# Shaping an antibody against ribosomal protein eS24

A methionine in a short loop is the most distinctive residue of this site on the small ribosomal subunit protein eS24. With a proline on one side and a leucine on the other, it forms a hydrophobic patch on an otherwise highly charged surface. The binder is an antibody Fv with a heavy and a light variable domain.

Target sequence: MDIDIIEEDENPMLHRTDVRFEVVHDEATPSRLSVRDSLAATLNKDAEEVVIHKLDTKFGMRKTVGYAKVYDNPEYARDVEQDHMLERNKIVADGEEEAEEA

Starting design: VH: EVQLVESGGGLVKPGGSLRLSCAASGFTFSKYLMHWVRQTPEKRLEWVATISPDGNKKYFPDSVKGRFTISRDNAKNSLYLQMNSLRAEDTAVYYCARDFIGYLIRGNDDSSVWGQGTTVTVSS VL: DIVMTQTPLSLSVTPGQPASISCKSSQRVQDWDGNYFLNWYLQKPGQSPQLLIYYASKRFSGVPDRFSGSGSGTDFTLKISRVEAEDVGVYYCMQLLRTPFTFGGGTKVEIK

Residues are numbered sequentially along each chain, not by an antibody numbering scheme. Every structure and effect described here comes from computational prediction, not from measurement.

In the starting design, heavy L33, H35 and F100 and light L96 and F101 surround the methionine, target M13. Salt bridges and aromatic contacts extend the interface over the neighbouring strands and a helix. Each trial mutates the best design so far and is compared with it.

## Trial 1: light W32S and light D33E

Light W32S and D33E, neighbours in CDR-L1, together underperform the starting design in silico. The original tryptophan lies against target D18, V19, R20 and Y67, while the aspartate forms a salt bridge with target K69. The variant cannot be placed reliably on the target. Serine probably gives up much of the ring's packing, although the longer glutamate may also contribute.

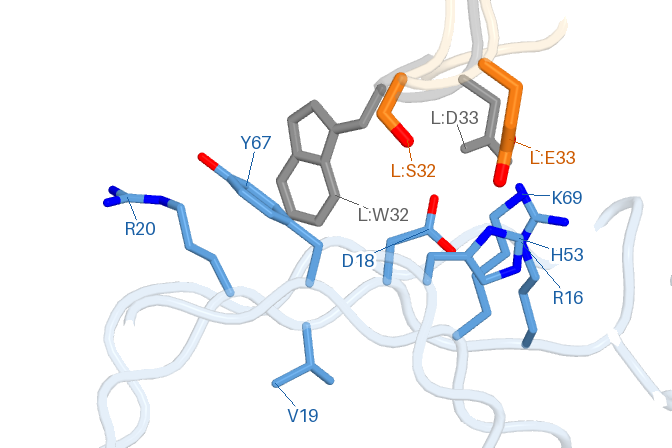
Light W32S and D33E are overlaid on the earlier pose near target D18, V19, Y67 and K69, with old side chains in gray, new ones in orange and target residues in blue. Throughout, dashed lines are the polar contacts of just the one model drawn; the description keeps to bonds found in a majority of the models.

## Trial 2: heavy R106L

With heavy R106L in CDR-H3, the design underperforms in silico. The arginine reaches the target helix, pairing with D79 and donating a hydrogen bond to the backbone of R78. A leucine side chain can do neither, which may explain the result, but the variant's binding mode is too uncertain to confirm this.

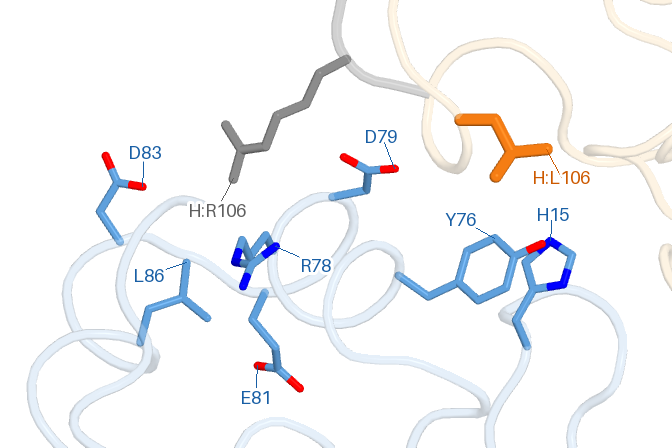
Heavy R106L is overlaid on the earlier pose beside target R78, D79 and D83.

## Trial 3: heavy Y59P and light D33T

Combining heavy Y59P with light D33T gives a variant that underperforms by a wide margin in silico. Heavy Y59, in CDR-H2, hydrogen-bonds to target E10 and rests against both E10 and P12. Proline removes the phenol ring and constrains the backbone, while threonine removes the charge facing target K69. No dependable arrangement emerges, and either mutation could be responsible.

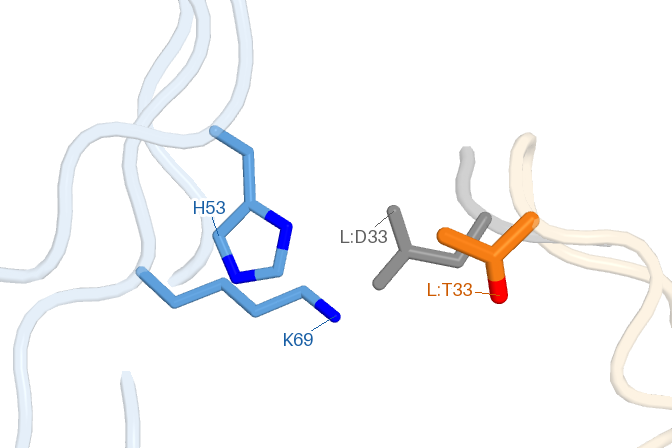
Light D33T is superimposed on the earlier pose with target H53 and K69.

## Trial 4: heavy R106N and light F37L

Heavy R106N paired with light F37L underperforms in silico. Asparagine is neutral and cannot reproduce the arginine's salt bridge to target D79. In CDR-L1, leucine offers less surface than the phenylalanine that touches target L14. Both are plausible costs, but the new contacts are unresolved.

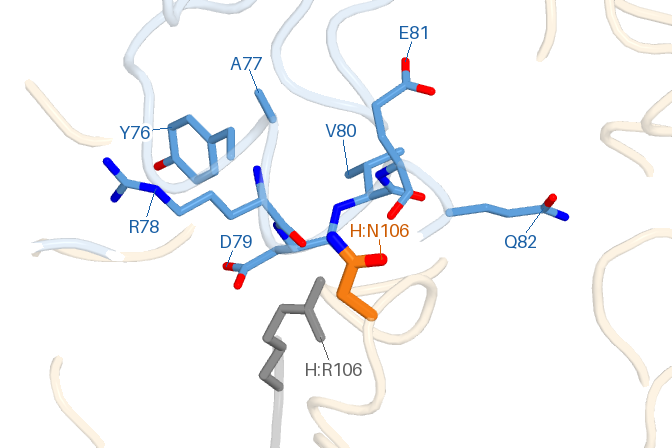
Heavy R106N is laid onto the earlier pose near target R78, D79 and V80.

## Trial 5: heavy L33F and light W32Y

The variant carrying heavy L33F and light W32Y underperforms in silico. Heavy L33, in CDR-H1, fits against target M13 and H15, where a phenyl ring might be too bulky. Tyrosine at light 32 stays aromatic but trades the indole for a smaller ring with a hydroxyl. The modelled complex is unreliable, and the two effects cannot be separated.

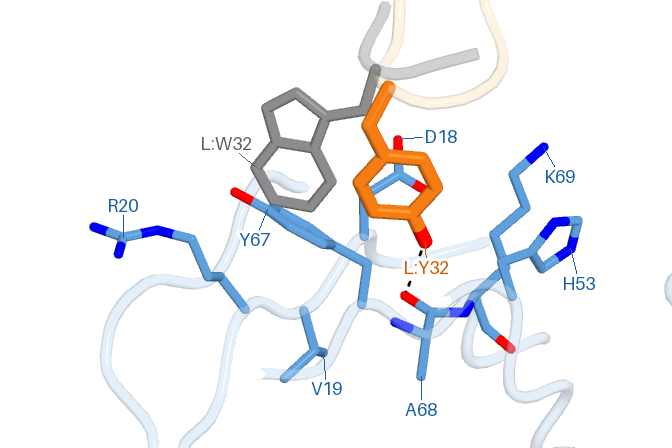
Light W32Y is shown with target D18, V19, R20 and Y67.

## Trial 6: light D33Q

On its own, light D33Q underperforms in silico, so the starting design remains the best so far. Glutamine can form hydrogen bonds but lacks the negative charge that pairs aspartate with target K69. Losing that salt bridge is a reasonable explanation, although the variant has no well-defined placement.

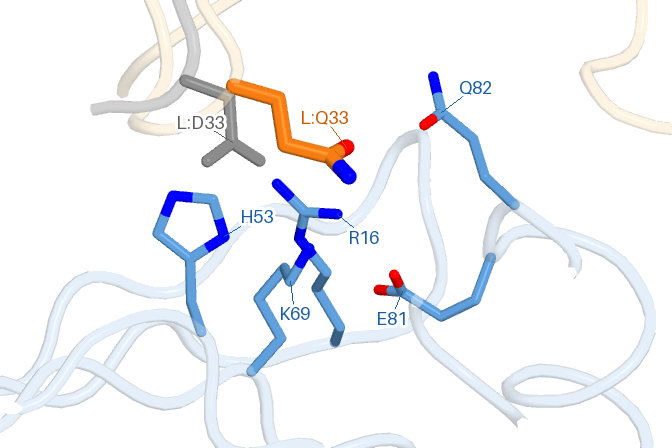
Light D33Q appears alongside target R16, H53, K69 and E81.

## Trial 7: heavy I105G and heavy R106P

Heavy I105G and R106P together perform about level with the starting design in silico and are not carried forward. The isoleucine only grazes target D79, whereas the arginine engages both R78 and D79. Neither replacement keeps a consistent contact with the target. The contacts do not explain why this pair is tolerated when heavy R106L is not, but the arginine is evidently dispensable in some settings.

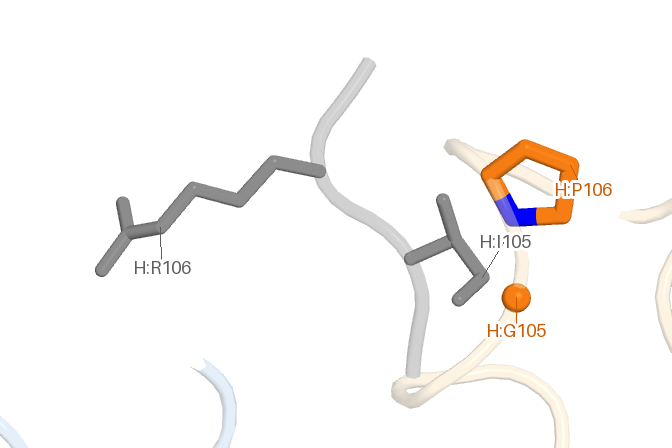
Heavy I105G and R106P are shown with the old binder laid onto the new pose and no target residue close enough to draw.

## Trial 8: light Y55F

Light Y55F, in CDR-L2, outperforms the starting design in silico and becomes the best design so far. The tyrosine only brushes target L14, and the phenylalanine makes no persistent contact, so direct interactions do not account for the gain. Removing the hydroxyl may instead influence how nearby loops settle.

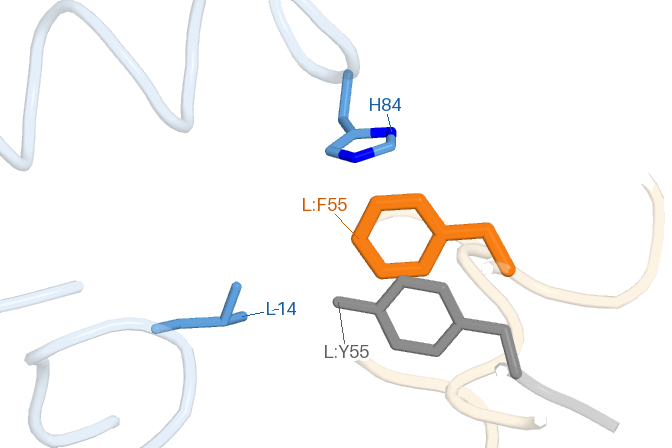
Light Y55F is shown with target L14 and H84.

## Trial 9: light D33Q

Tested in the design that carries light F55, light D33Q again underperforms in silico. Here the aspartate hydrogen-bonds to target H53 and pairs with K69, despite lying near the like charge of E81. Glutamine makes only glancing contact with those three and target Q82. The aspartate's two polar interactions appear to be worth more than relief from the repulsion.

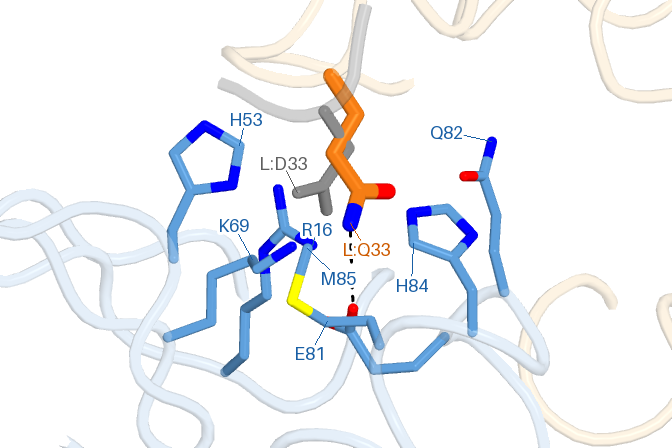
Light D33Q is drawn among target H53, K69, E81 and Q82.

## Trial 10: heavy Y59Q

The single mutation heavy Y59Q greatly underperforms the best design so far in silico. Tyrosine supplies both a hydrogen bond to target E10 and a flat surface against E10 and P12. Glutamine could in principle supply the bond, yet the variant finds no convincing position. This suggests that the ring matters, consistent with the favorable packing of aromatic rings against proline.

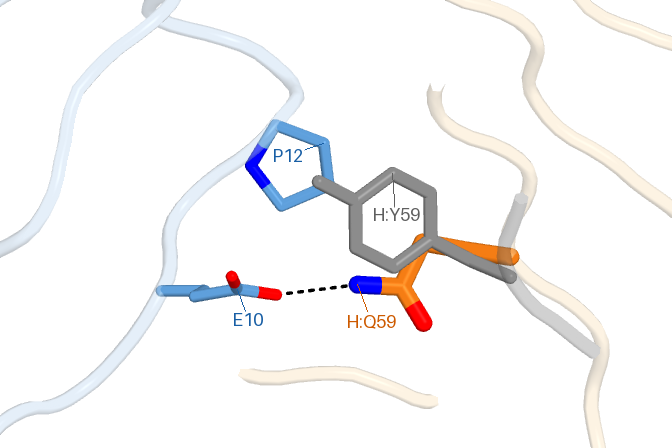
Heavy Y59Q appears beside target E10 and P12.

## Trial 11: heavy Y103R and light W32F

Together, heavy Y103R and light W32F outperform the best design so far in silico, and both are kept. In CDR-H3, the tyrosine only skims target V80, and the arginine has no regular partner. Light F32 retains the tryptophan's packing against target D18, V19, H53 and Y67, though the A68 contact and a backbone hydrogen bond to H53 are absent from this model.

No new contact explains the gain. Added positive charge may suit this acidic target, but neither mutation can be credited alone.

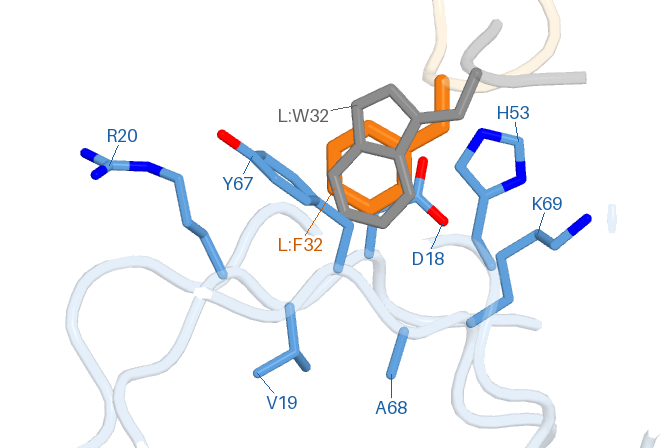
Light W32F is shown against target D18, V19, H53, Y67 and A68.

## Trial 12: heavy D99L and heavy R106K

Introducing heavy D99L and R106K into CDR-H3 yields a design that outperforms in silico, and both mutations are carried forward. By this stage the arginine's salt bridge is with target D83. Lysine preserves it, along with the contacts to target R78 and D79, and loses only a hydrogen bond to the E81 backbone. Heavy 99 has marginal contact with target M13 before and after.

Elsewhere in the loop, heavy I101 and L104 now lie against target L14, while heavy F100 leaves M13. Repacking around the hydrophobic patch may underlie the improvement, though which mutation drives it is unknown.

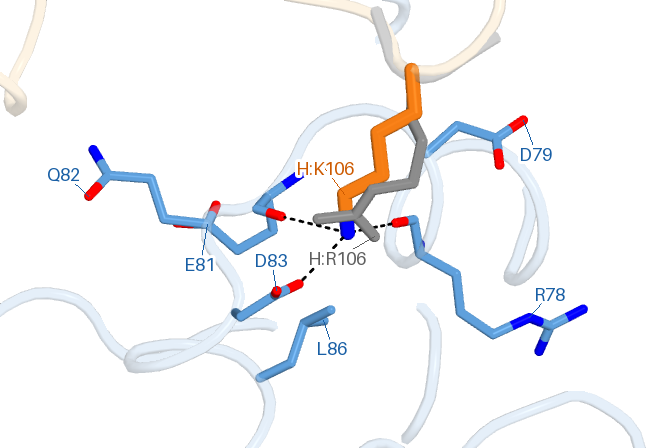
Heavy R106K is drawn with target R78, D79, E81 and D83.

## Trial 13: light D31E and light L96I

Light D31E in CDR-L1 and L96I in CDR-L3 together underperform severely in silico. The glutamate keeps the salt bridge to target R16 and reaches K69 and H53, but also approaches the negative E81. The isoleucine still touches target M13 and adds a backbone hydrogen bond to N11.

The whole binder shifts, however. It gains packing around target P12 and M13, but heavy P53, K57 and I101 lose their contacts with target H15, D72 and L14, respectively. Conservative mutations can apparently cost more across the interface than they add locally.

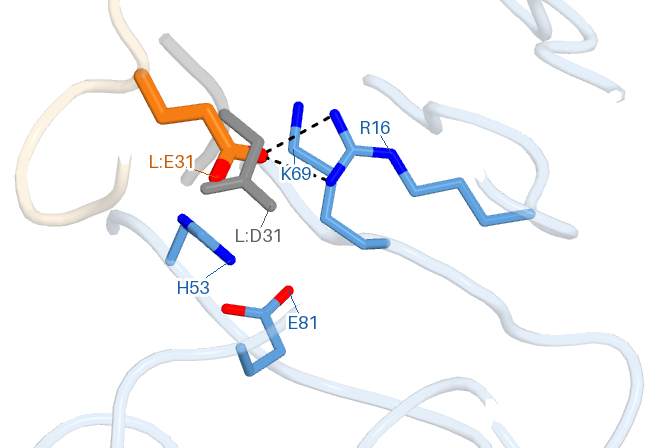
Light D31E is shown near target R16, H53, K69 and E81, with the old binder laid onto the new pose.

## Trial 14: heavy Y59H and light F37A

When heavy Y59H accompanies light F37A, the design underperforms in silico. Histidine retains the tyrosine's contacts with target E10 and P12. Alanine no longer reaches target L14, and heavy L104 and I105 also lose their hold on it. Heavy R103 moves against that leucine, close to the like charge of target R16, whose salt bridge passes from light D31 to light D33. Poorer burial of target L14 is a likely cause, although neither mutation is tested alone.

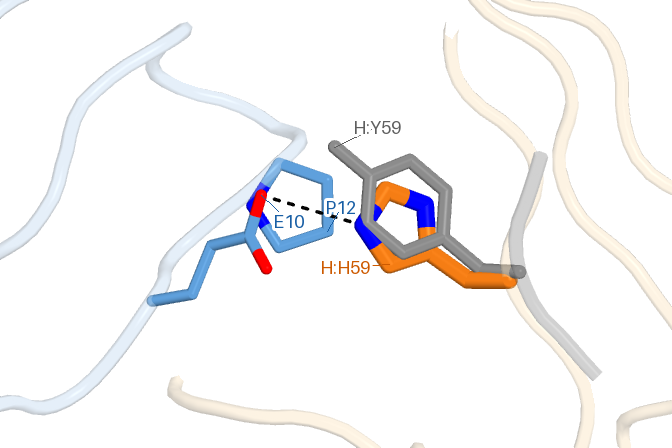
Heavy Y59H is shown next to target E10 and P12.

## Trial 15: light R98Y and light F101Y

The CDR-L3 pair light R98Y and F101Y underperforms in silico. Light Y98 still touches target D9 and adds contacts with N11 and D18, including a hydrogen bond to the latter, but forfeits the arginine's salt bridge to D9. Light Y101 gains a hydrogen bond to the target M13 backbone while losing the packing against P12.

Other contacts form nearby, yet heavy K57 and Y59 both lose their polar links to target E10. The new hydrogen bonds seem not to compensate for the partners that target D9 and E10 lose.

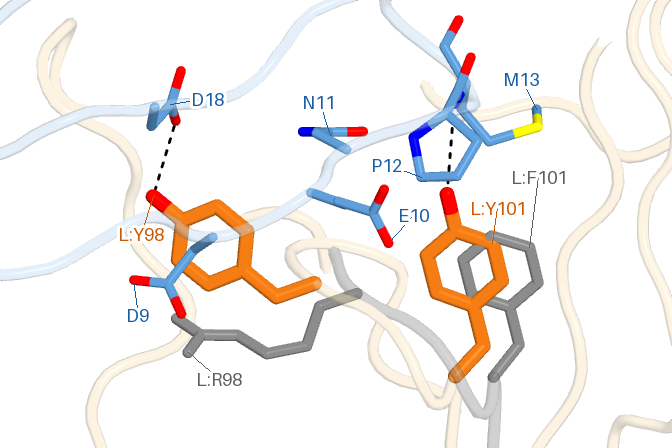
Light R98Y and F101Y appear with target D9, E10, N11, P12, M13 and D18.

## Trial 16: light F32W and light F55Y

Light F32W and F55Y, which restore two starting residues, roughly match the best design so far in silico and are not adopted. Either ring at light 32 covers the same target residues, although only phenylalanine shows the backbone hydrogen bond to H53 in this comparison. Light 55 stays out of regular contact, and light R98 gains a salt bridge to target D18. The earlier benefit of light F55 may depend on context or be offset here.

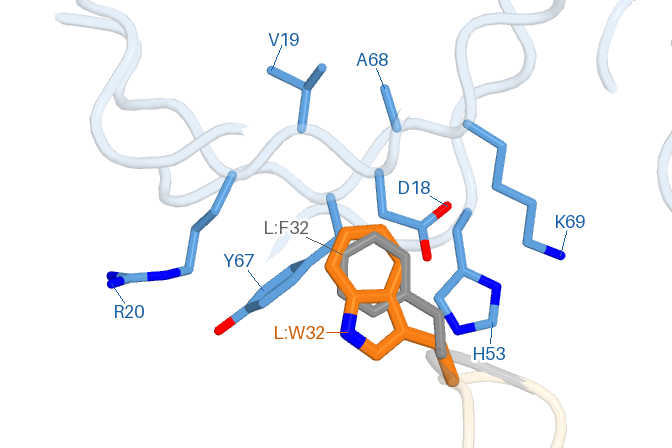
Light F32W is drawn with target D18, V19, H53, Y67 and A68.

## What this target wants from a binder

The best design overall comes from trial 12 and far outperforms the start in silico. It carries heavy D99L, Y103R and R106K with light W32F and Y55F, and its interface is predicted with confidence.

Final design: VH: EVQLVESGGGLVKPGGSLRLSCAASGFTFSKYLMHWVRQTPEKRLEWVATISPDGNKKYFPDSVKGRFTISRDNAKNSLYLQMNSLRAEDTAVYYCARLFIGRLIKGNDDSSVWGQGTTVTVSS VL: DIVMTQTPLSLSVTPGQPASISCKSSQRVQDFDGNYFLNWYLQKPGQSPQLLIYFASKRFSGVPDRFSGSGSGTDFTLKISRVEAEDVGVYYCMQLLRTPFTFGGGTKVEIK

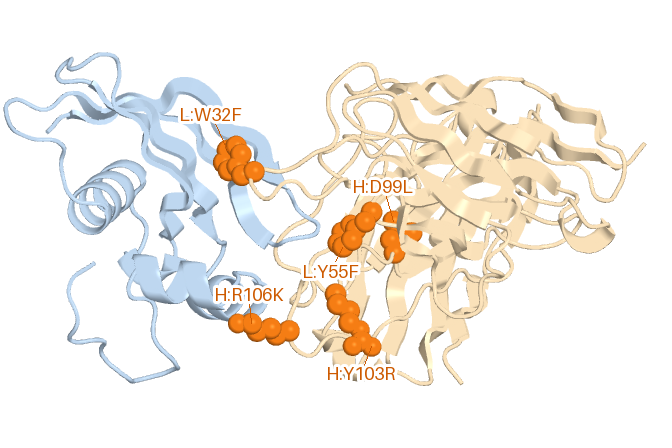
The final complex shows the target in pale blue and the binder in pale orange, with side chains that differ from the start as orange spheres.

The predictions favor a largely hydrophobic enclosure for the target loop. Heavy L33, H35 and I101 and light L96 and F101 surround target M13, while heavy I101, L104 and I105 and light F37 cover target L14. Aromatic rings flank this core: tyrosine at heavy 59 meets target E10 and P12, and phenylalanine or tryptophan at light 32 lies across the strands.

Around the rim, the predictions favor complementary charges. Short acidic side chains at light 31 and 33 face target R16 and K69. Basic ones face the target's acids, with heavy K57 at E10 and D72, light R98 at D9 and heavy K106 at D83, although the need for charge at heavy 106 depends on its loop.

The clearest changes to avoid, each unfavorable alone in the models, are glutamine for the ring at heavy 59, glutamine for the acid at light 33 and leucine at heavy 106. Paired mutations also caution against small residues at light 32 or 37, and against adding local contacts at the expense of established ones elsewhere.